Biochemist: The target is the divalent-cation tolerance protein CutA from Thermomonosporaceae: MTDYLQVSTTVDSRDAGMALIRSAVEARLAASGQVFGPAGSVFRHLDELGTGEEWQVFLRTTSDRYSELEKHLVDEHPWDNPEVTYTVIDGGSARYLEWLRRETTS

The starting nanobody, numbered sequentially along its chain, is: DVQLVESGGGVVQPGGSLRLSCVASGYTFGLLVFGWYRQAPGKEREKVAHIKTDGSTYYADSAKGRFTISRDESKNTVYLQMNSLRPEDTAAYYCRANYDIGPLHYWGQGTLVTVSS

Predicted complex (target, then binder):
Amino acid sequence: MTDYLQVSTTVDSRDAGMALIRSAVEARLAASGQVFGPAGSVFRHLDELGTGEEWQVFLRTTSDRYSELEKHLVDEHPWDNPEVTYTVIDGGSARYLEWLRRETTS
Amino acid sequence: DVQLVESGGGVVQPGGSLRLSCVASGYTFGLLVFGWYRQAPGKEREKVAHIKTDGSTYYADSAKGRFTISRDESKNTVYLQMNSLRPEDTAAYYCRANYDIGPLHYWGQGTLVTVSS
Repeated sequence: MTDYLQVSTTVDSRDAGMALIRSAVEARLAASGQVFGPAGSVFRHLDELGTGEEWQVFLRTTSDRYSELEKHLVDEHPWDNPEVTYTVIDGGSARYLEWLRRETTS
Repeated sequence: DVQLVESGGGVVQPGGSLRLSCVASGYTFGLLVFGWYRQAPGKEREKVAHIKTDGSTYYADSAKGRFTISRDESKNTVYLQMNSLRPEDTAAYYCRANYDIGPLHYWGQGTLVTVSS
């Protein structure tokens, strides 16, 4: 059974986010994606607080493609341990979801 | 704060080779991800390669097969071996370091590479 997923990652520039989206869509690992930002961030690393600016990246894909998309994003991501997470899209318009499935078929 | 000092740039003829070095200090070297970027006059800065803490690498299409990124933990140094250089490789080359997670990153001062006949 195939689920539709919204996948999330973050980067440290708009251009890095656009590059990840472009490569994923070209490989049919995602149907579309968007970059939002800049956003302020606070995070903990090795018991220290870090701050900075991030750009949020969202991608749309199917559960069948997720494992390959995750590897693709991690391999190309400039960070060692980037956020790559997903939520399930529980519903949507049928024509849109059909398009999403079709564009992520390898 | 992380400090990065690049060296090894210069003038070379097409087909030649150069090895860039980036010495890192001010943080634990093994916890940093490193990349090489370049900026030609009038163009945006672009990624050339990166190397992660586990040694895994990424190369831009323009660099694949000609450039090799590596890291030497004993010298706190990252290298970019550039072979088969072309005039379009002429640029200022910058070392970048960032933590394994999060947006915080640091740039070196840059080293100039000129490929001309």

Structural biologist: Every structure and outcome here is a prediction from modelled complexes, not a measurement.

Biochemist: What does p.Gly102Met + p.His105Arg do in the binder's CDR3 loop?

Structural biologist: It ranks worse than the starting design, which remains the template, the design each new step builds on. The edits put a side chain on a flexible glycine position and add positive charge. Neither version is placed reliably on the target, so contacts cannot explain the difference.

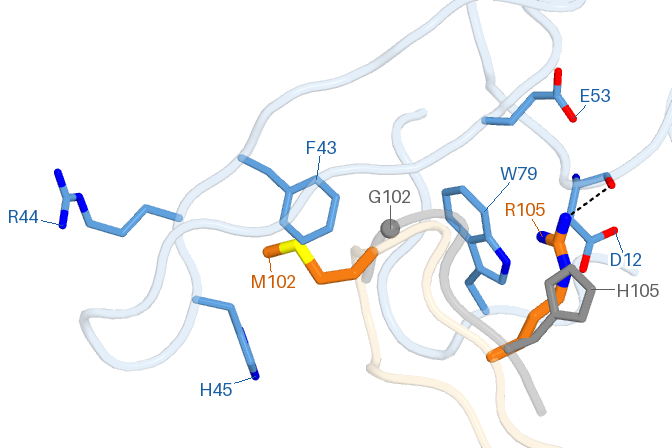
Edits p.Gly102Met + p.His105Arg, with old side chains gray, new ones orange, and target residues, including Asp12, Phe43 and Trp79, blue. These views use one predicted model apiece and draw its polar contacts as dashes; the text goes by what most predictions agree on, which may be fewer bonds.

Biochemist: And p.Arg96His + p.Pro103Leu, in the same loop?

Structural biologist: The calculation disfavors that pair, and the template stays. CDR3 gives up a dependable positive charge and a proline that restricts its backbone. The binding geometry is uncertain before and after, so either loss could be responsible.

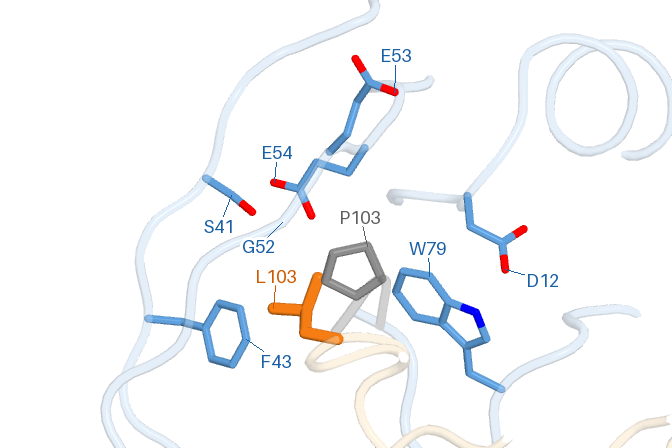
The p.Pro103Leu edit with target residues including Ser41, Phe43, Glu53 and Trp79.

Biochemist: How about p.Lys52Asn + p.Gly102Pro?

Structural biologist: This also ranks worse and is dropped. A long, positive side chain in CDR2 becomes a short amide, while CDR3 exchanges the most flexible residue for the most constrained. There is still no trustworthy complex to interpret.

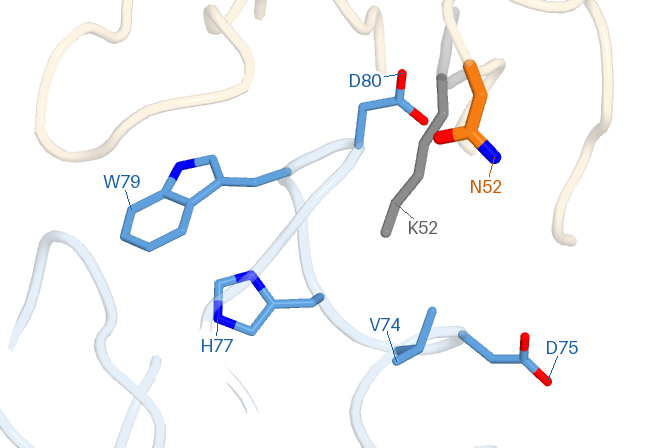
The p.Lys52Asn edit with target Val74, Asp75, His77, Trp79 and Asp80.

Biochemist: What happens with two phenylalanines, p.Asp54Phe + p.Pro103Phe?

Structural biologist: They are predicted to weaken binding, so neither is kept. Aromatic rings can bury a lot of surface when they meet a matching site, but adding these to CDR2 and CDR3 leaves the nanobody's placement unresolved.

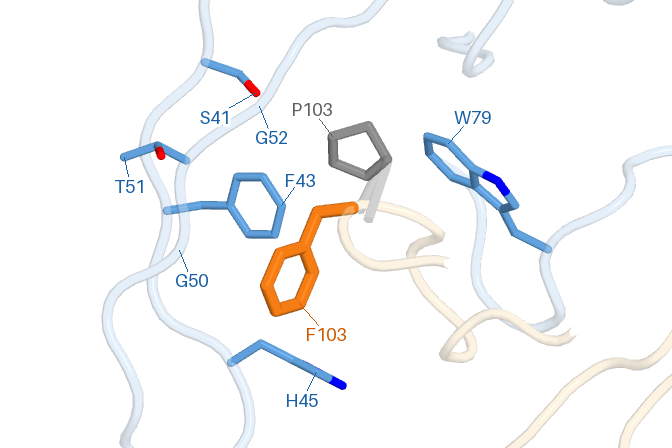
The p.Pro103Phe edit with target residues including Phe43, His45 and Trp79.

Biochemist: What about p.Tyr58Asn + p.Leu104Thr?

Structural biologist: That ranks far better and becomes the template. The nanobody now adopts a well-defined position. In CDR2, Asn58 hydrogen-bonds to the backbone of target Asp75 and rests against Glu76, while Thr104 in CDR3 just grazes target Phe43 and Thr51. Smaller, polar side chains may let the loops settle where bulkier ones do not, but the edits arrive together and neither earns the credit alone.

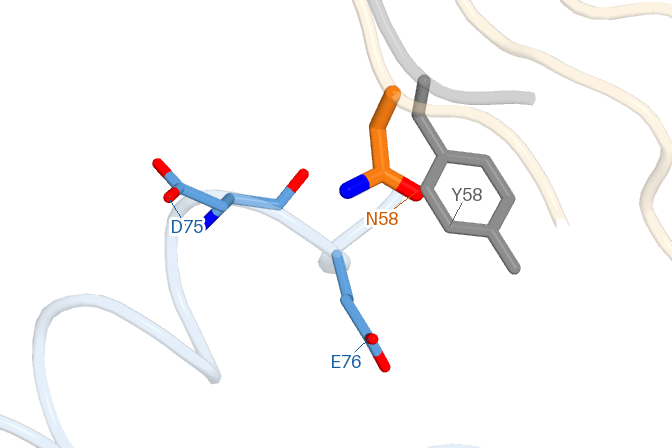
The p.Tyr58Asn edit with target Asp75 and Glu76.

Biochemist: On that template, what does p.Leu31Phe + p.Asn98Trp do?

Structural biologist: The modelled interface deteriorates sharply, and the pair is discarded. In the template, Leu31 of CDR1 brushes target Leu46, and Asn98 of CDR3 hydrogen-bonds to the backbone of target Pro78. With both aromatics, the complex loses its defined arrangement. Crowding or loss of that hydrogen bond is a plausible cause.

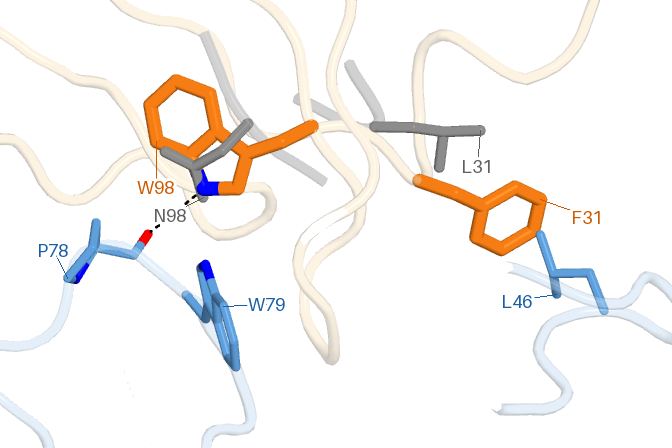
Edits p.Leu31Phe + p.Asn98Trp with target Leu46, Pro78 and Trp79.

Biochemist: And p.Tyr27Leu by itself, in CDR1?

Structural biologist: It ranks worse, so tyrosine stays. Tyr27 only lightly touches target His45 and Leu46, and leucine makes no consistent contact. Elsewhere, binder Thr53 loses its backbone hydrogen bond to target Asp80, and binder Ile101 comes away from target Asn81. The tyrosine may therefore help position the other loops despite its slight direct contact.

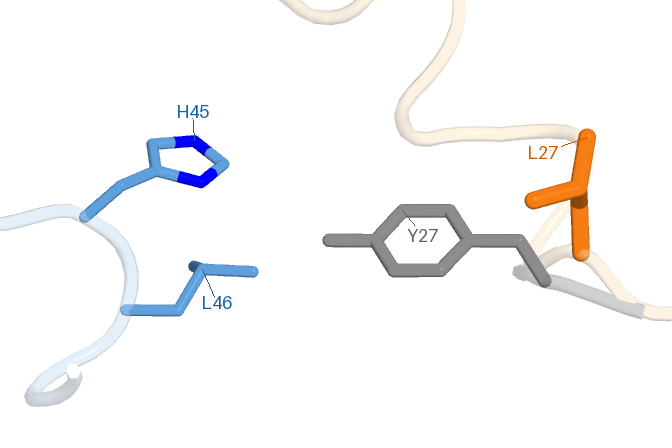
The p.Tyr27Leu edit with target His45 and Leu46.

Biochemist: How does p.Tyr99Ser + p.Gly102Leu fare in CDR3?

Structural biologist: It is strongly disfavored, and the template stands. Binder Tyr99 lies against target His45, and the backbone of binder Gly102 hydrogen-bonds to target Trp79. The variant has no reliable placement. Removing the ring may cost packing, while leucine may obstruct the close backbone approach that glycine permits.

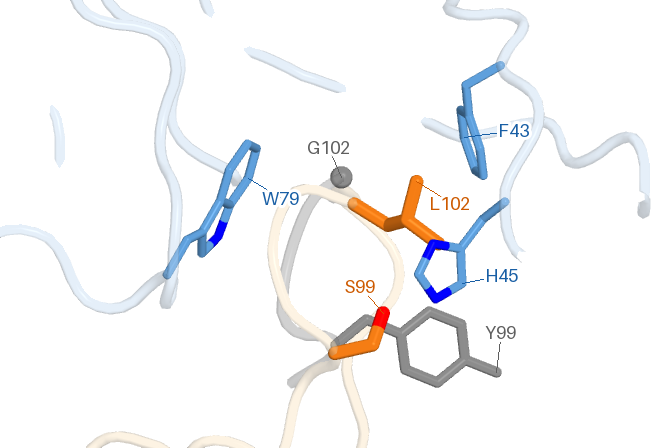
Edits p.Tyr99Ser + p.Gly102Leu with target Phe43, His45 and Trp79.

Biochemist: What about p.Val33Ile in CDR1?

Structural biologist: It ranks far worse and is not kept. Val33 makes only glancing contact with target Pro78 and Asp80, yet one extra methylene group leaves the binding mode uncertain. Those light contacts do not explain so large an effect, though the position may simply have no spare room.

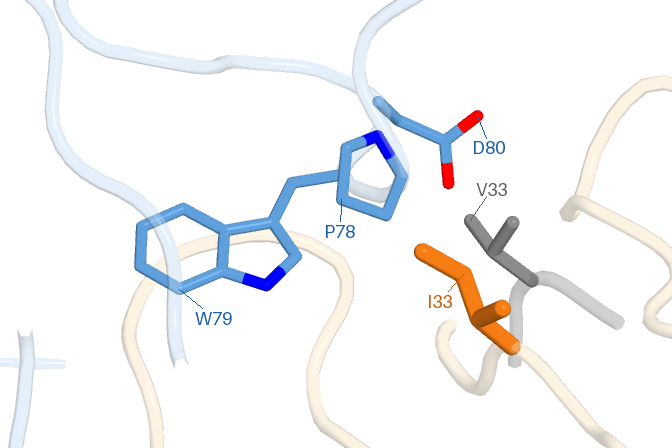
The p.Val33Ile edit with target Pro78, Trp79 and Asp80.

Biochemist: What comes of p.Tyr99Leu + p.Gly102Trp?

Structural biologist: Binding is predicted to weaken greatly, so both are dropped. These positions normally meet target His45 and Trp79, and again the variant finds no convincing orientation. Keeping binder position 99 hydrophobic is not enough in this combination, although tryptophan in place of glycine could be the main problem.

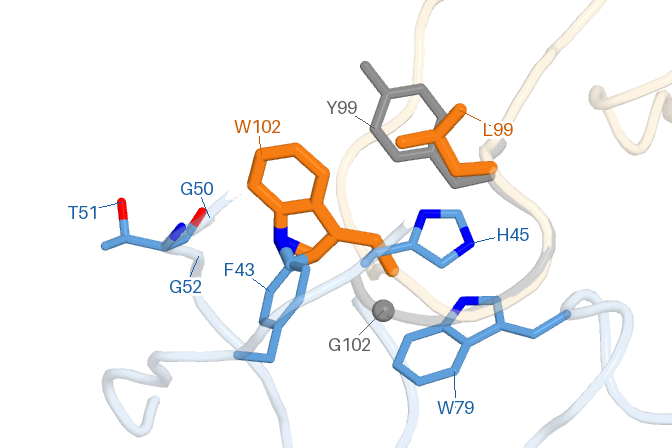
Edits p.Tyr99Leu + p.Gly102Trp with target residues including Phe43, His45 and Trp79.

Biochemist: And p.Asn98Tyr + p.Gly102Phe?

Structural biologist: That step ranks far worse, leaving the template unchanged. Both original residues form hydrogen bonds, to target Pro78 and Trp79 respectively, and the variant cannot be placed with confidence. Two large rings may keep CDR3 from approaching that target loop.

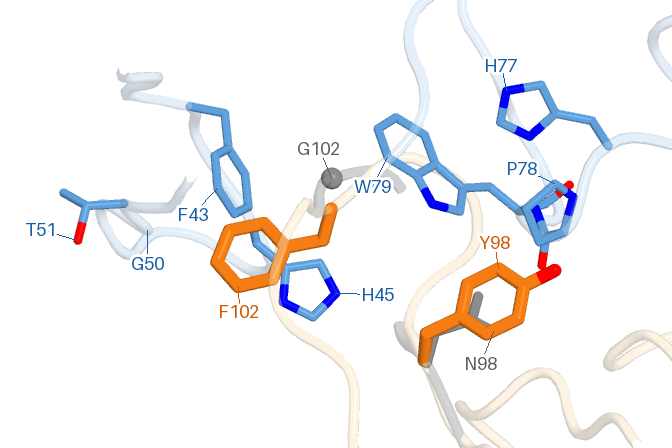
Edits p.Asn98Tyr + p.Gly102Phe laid onto the template's pose, with target residues including Phe43, Pro78 and Trp79.

Biochemist: What does p.Thr53Pro + p.Gly102Ala do?

Structural biologist: The calculation heavily disfavors it, and it is set aside. Thr53 in CDR2 sits against target Asp80 and hydrogen-bonds to it through both backbone and side chain. Proline has neither a backbone NH nor a hydroxyl, which could explain why the complex becomes ill-defined. The effect of the alanine cannot be separated out.

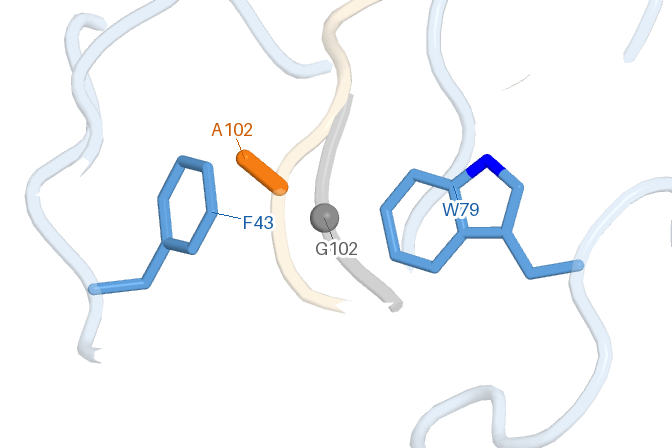
The p.Gly102Ala edit laid onto the template's pose, with target Phe43 and Trp79.

Biochemist: How about p.Asp100Leu in CDR3?

Structural biologist: The modelled interface improves, and Leu100 joins the template. Like aspartate, it lies against target Asp80 and pairs its backbone with those of Asp80 and Asn81, but the hydrogen bond to target His45 now comes from its backbone. Binder Tyr27 gains packing and a hydrogen bond with that histidine, and binder Leu31 settles onto target Leu46, although binder Gly102 loses its bond to target Trp79. Removing a negative charge beside target Asp80 probably helps.

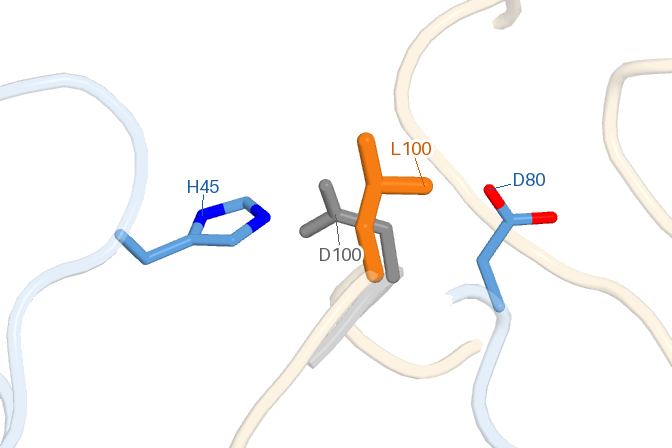
The p.Asp100Leu edit with target His45 and Asp80.

Biochemist: What happens with p.Leu31Arg + p.Ile101Asn?

Structural biologist: The pair is predicted to strengthen binding, and both edits carry forward. Arg31 keeps the contact with target Leu46 and adds a salt bridge to Asp47. Asn101 still meets target Asn81, but also reaches Phe43 and hydrogen-bonds to the Arg44 backbone. Binder Tyr27 now engages target Glu48 and binder Leu100 leans on target His45, while binder Asn58 slips off target Glu76. Each new side chain adds a polar interaction without giving up packing, so either could drive the gain.

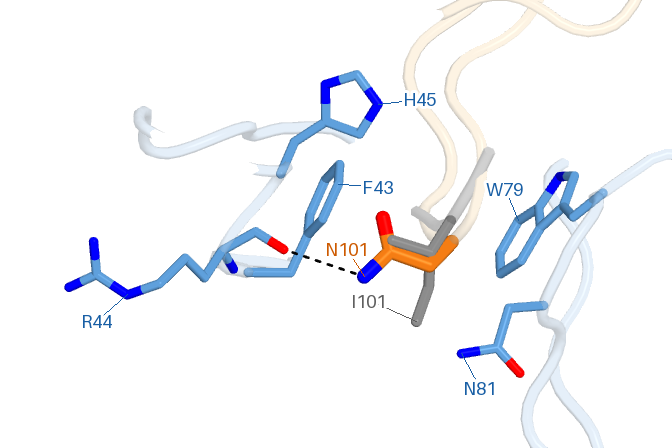
The p.Ile101Asn edit with target residues including Phe43, Arg44 and Asn81.

Biochemist: And p.Asn98Asp + p.Asn101Val?

Structural biologist: It ranks far worse and is rejected. Asp98 touches target Trp79, but loses the hydrogen bond to Pro78 and brings negative charge near Asp12. Val101 contacts target Phe43 and His45, but its side chain cannot bond to the Arg44 backbone. Binder Pro103 also leaves target Asp12. New contacts from binder Val33, Gly102 and His105 apparently fail to offset these costs.

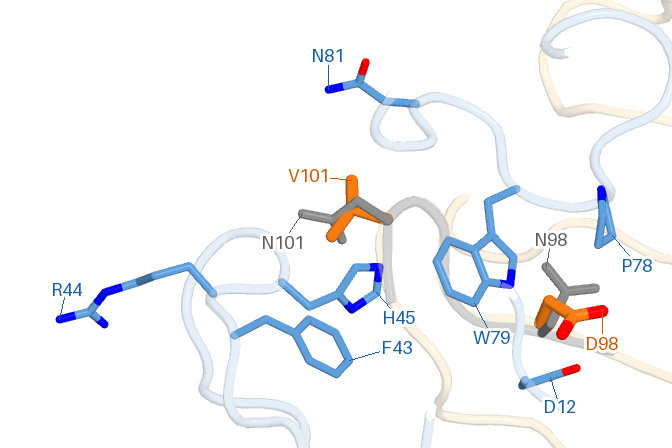
Edits p.Asn98Asp + p.Asn101Val with target residues including Asp12, Phe43, Arg44 and Trp79.

Biochemist: What about p.His50Val + p.Asn98Gln?

Structural biologist: The modelled interface deteriorates badly, so the template holds. His50 in CDR2 rests on target Glu76, whereas valine merely skims Pro78. Gln98 meets target Trp79 without the bond to Pro78. Binder Tyr99 gains contact with target Gly50, but binder Lys47 and Asn58 lose their hydrogen bonds to the backbones of target Glu76 and Asp75. This suggests that the grip on the end of that helix loosens.

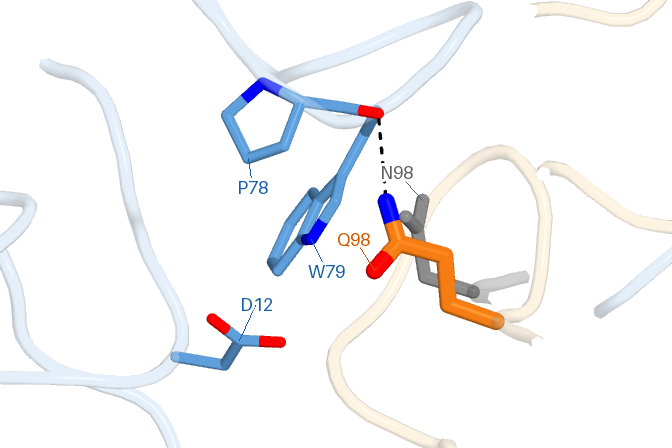
The p.Asn98Gln edit with target Asp12, Pro78 and Trp79.

Biochemist: What does p.Asn98Asp do alone?

Structural biologist: It ranks worse and is not adopted. Again it trades the bond to target Pro78 for contact with Trp79 and a like charge near Asp12. Binder Val33, His50 and Tyr99 gain contacts, but binder Pro103 and His105 both pull away from target Asp12, consistent with repulsion. The penalty is smaller than with Val101 alongside, which suggests that Asn101 is worth keeping.

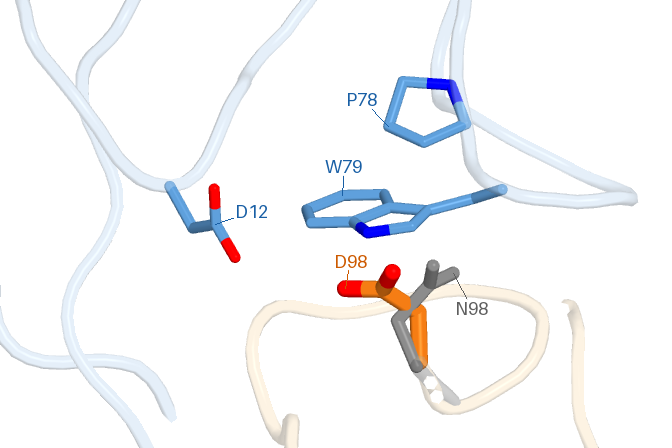
The p.Asn98Asp edit with target Asp12, Pro78 and Trp79.

Biochemist: And p.Arg96Lys + p.Asn98Asp?

Structural biologist: The calculation favors this pair, and it becomes the template. Lys96 keeps the salt bridge that arginine makes with target Asp12, while Asp98 still sits near that acid and against target Trp79. Binder His105 gains a hydrogen bond to target Asp12, and binder Tyr99 reaches target Gly50. Only the lysine differs from the previous step, so it helps when Asp98 is present, though its effect alone is unknown. The shorter side chain may fit this charged cluster better, but the contacts do not settle why.

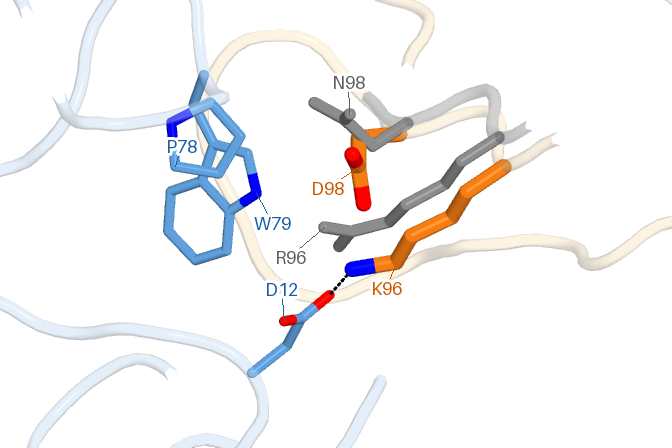
Edits p.Arg96Lys + p.Asn98Asp with target Asp12, Pro78 and Trp79.

Biochemist: Which design ranks best overall?

Structural biologist: That one, carrying p.Leu31Arg + p.Tyr58Asn + p.Arg96Lys + p.Asn98Asp + p.Asp100Leu + p.Ile101Asn + p.Leu104Thr. It ranks far better than the start and has a confidently predicted interface. Its sequence is: DVQLVESGGGVVQPGGSLRLSCVASGYTFGRLVFGWYRQAPGKEREKVAHIKTDGSTNYADSAKGRFTISRDESKNTVYLQMNSLRPEDTAAYYCKADYLNGPTHYWGQGTLVTVSS

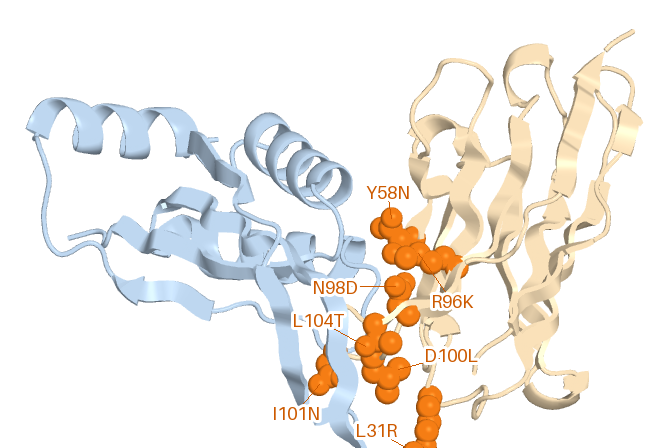
The whole final complex, with the target pale blue, the binder pale orange, and side chains that differ from the start as orange spheres.

Biochemist: So what does this target want from a binder?

Structural biologist: The predictions favor a CDR3 that combines packing with hydrogen bonds to the target's backbone. Binder Tyr99 and Pro103 cover the aromatic surface of target Phe43, His45 and Trp79. Beside target Asp80, binder position 100 does better as leucine than aspartate, and the small, polar Asn101 and Thr104 bond to the backbones of target Arg44 and Thr51.

Binder Lys47, His50, Lys52, Thr53 and Asn58 hold the target stretch from Val74 to Asp80, largely through hydrogen bonds. In CDR1, the favored design has tyrosine at 27 against target His45 and Glu48, and arginine at 31 opposite target Asp47. Target Asp12 is met by binder Lys96 and His105, and binder Asp98 is favored only together with that lysine.

The predictions argue against enlarging binder Val33 or swapping Tyr27 for leucine. Every step that replaces binder Gly102 or puts a larger residue at 98 also ranks worse, although those edits always have partners, so they are cautions rather than isolated effects.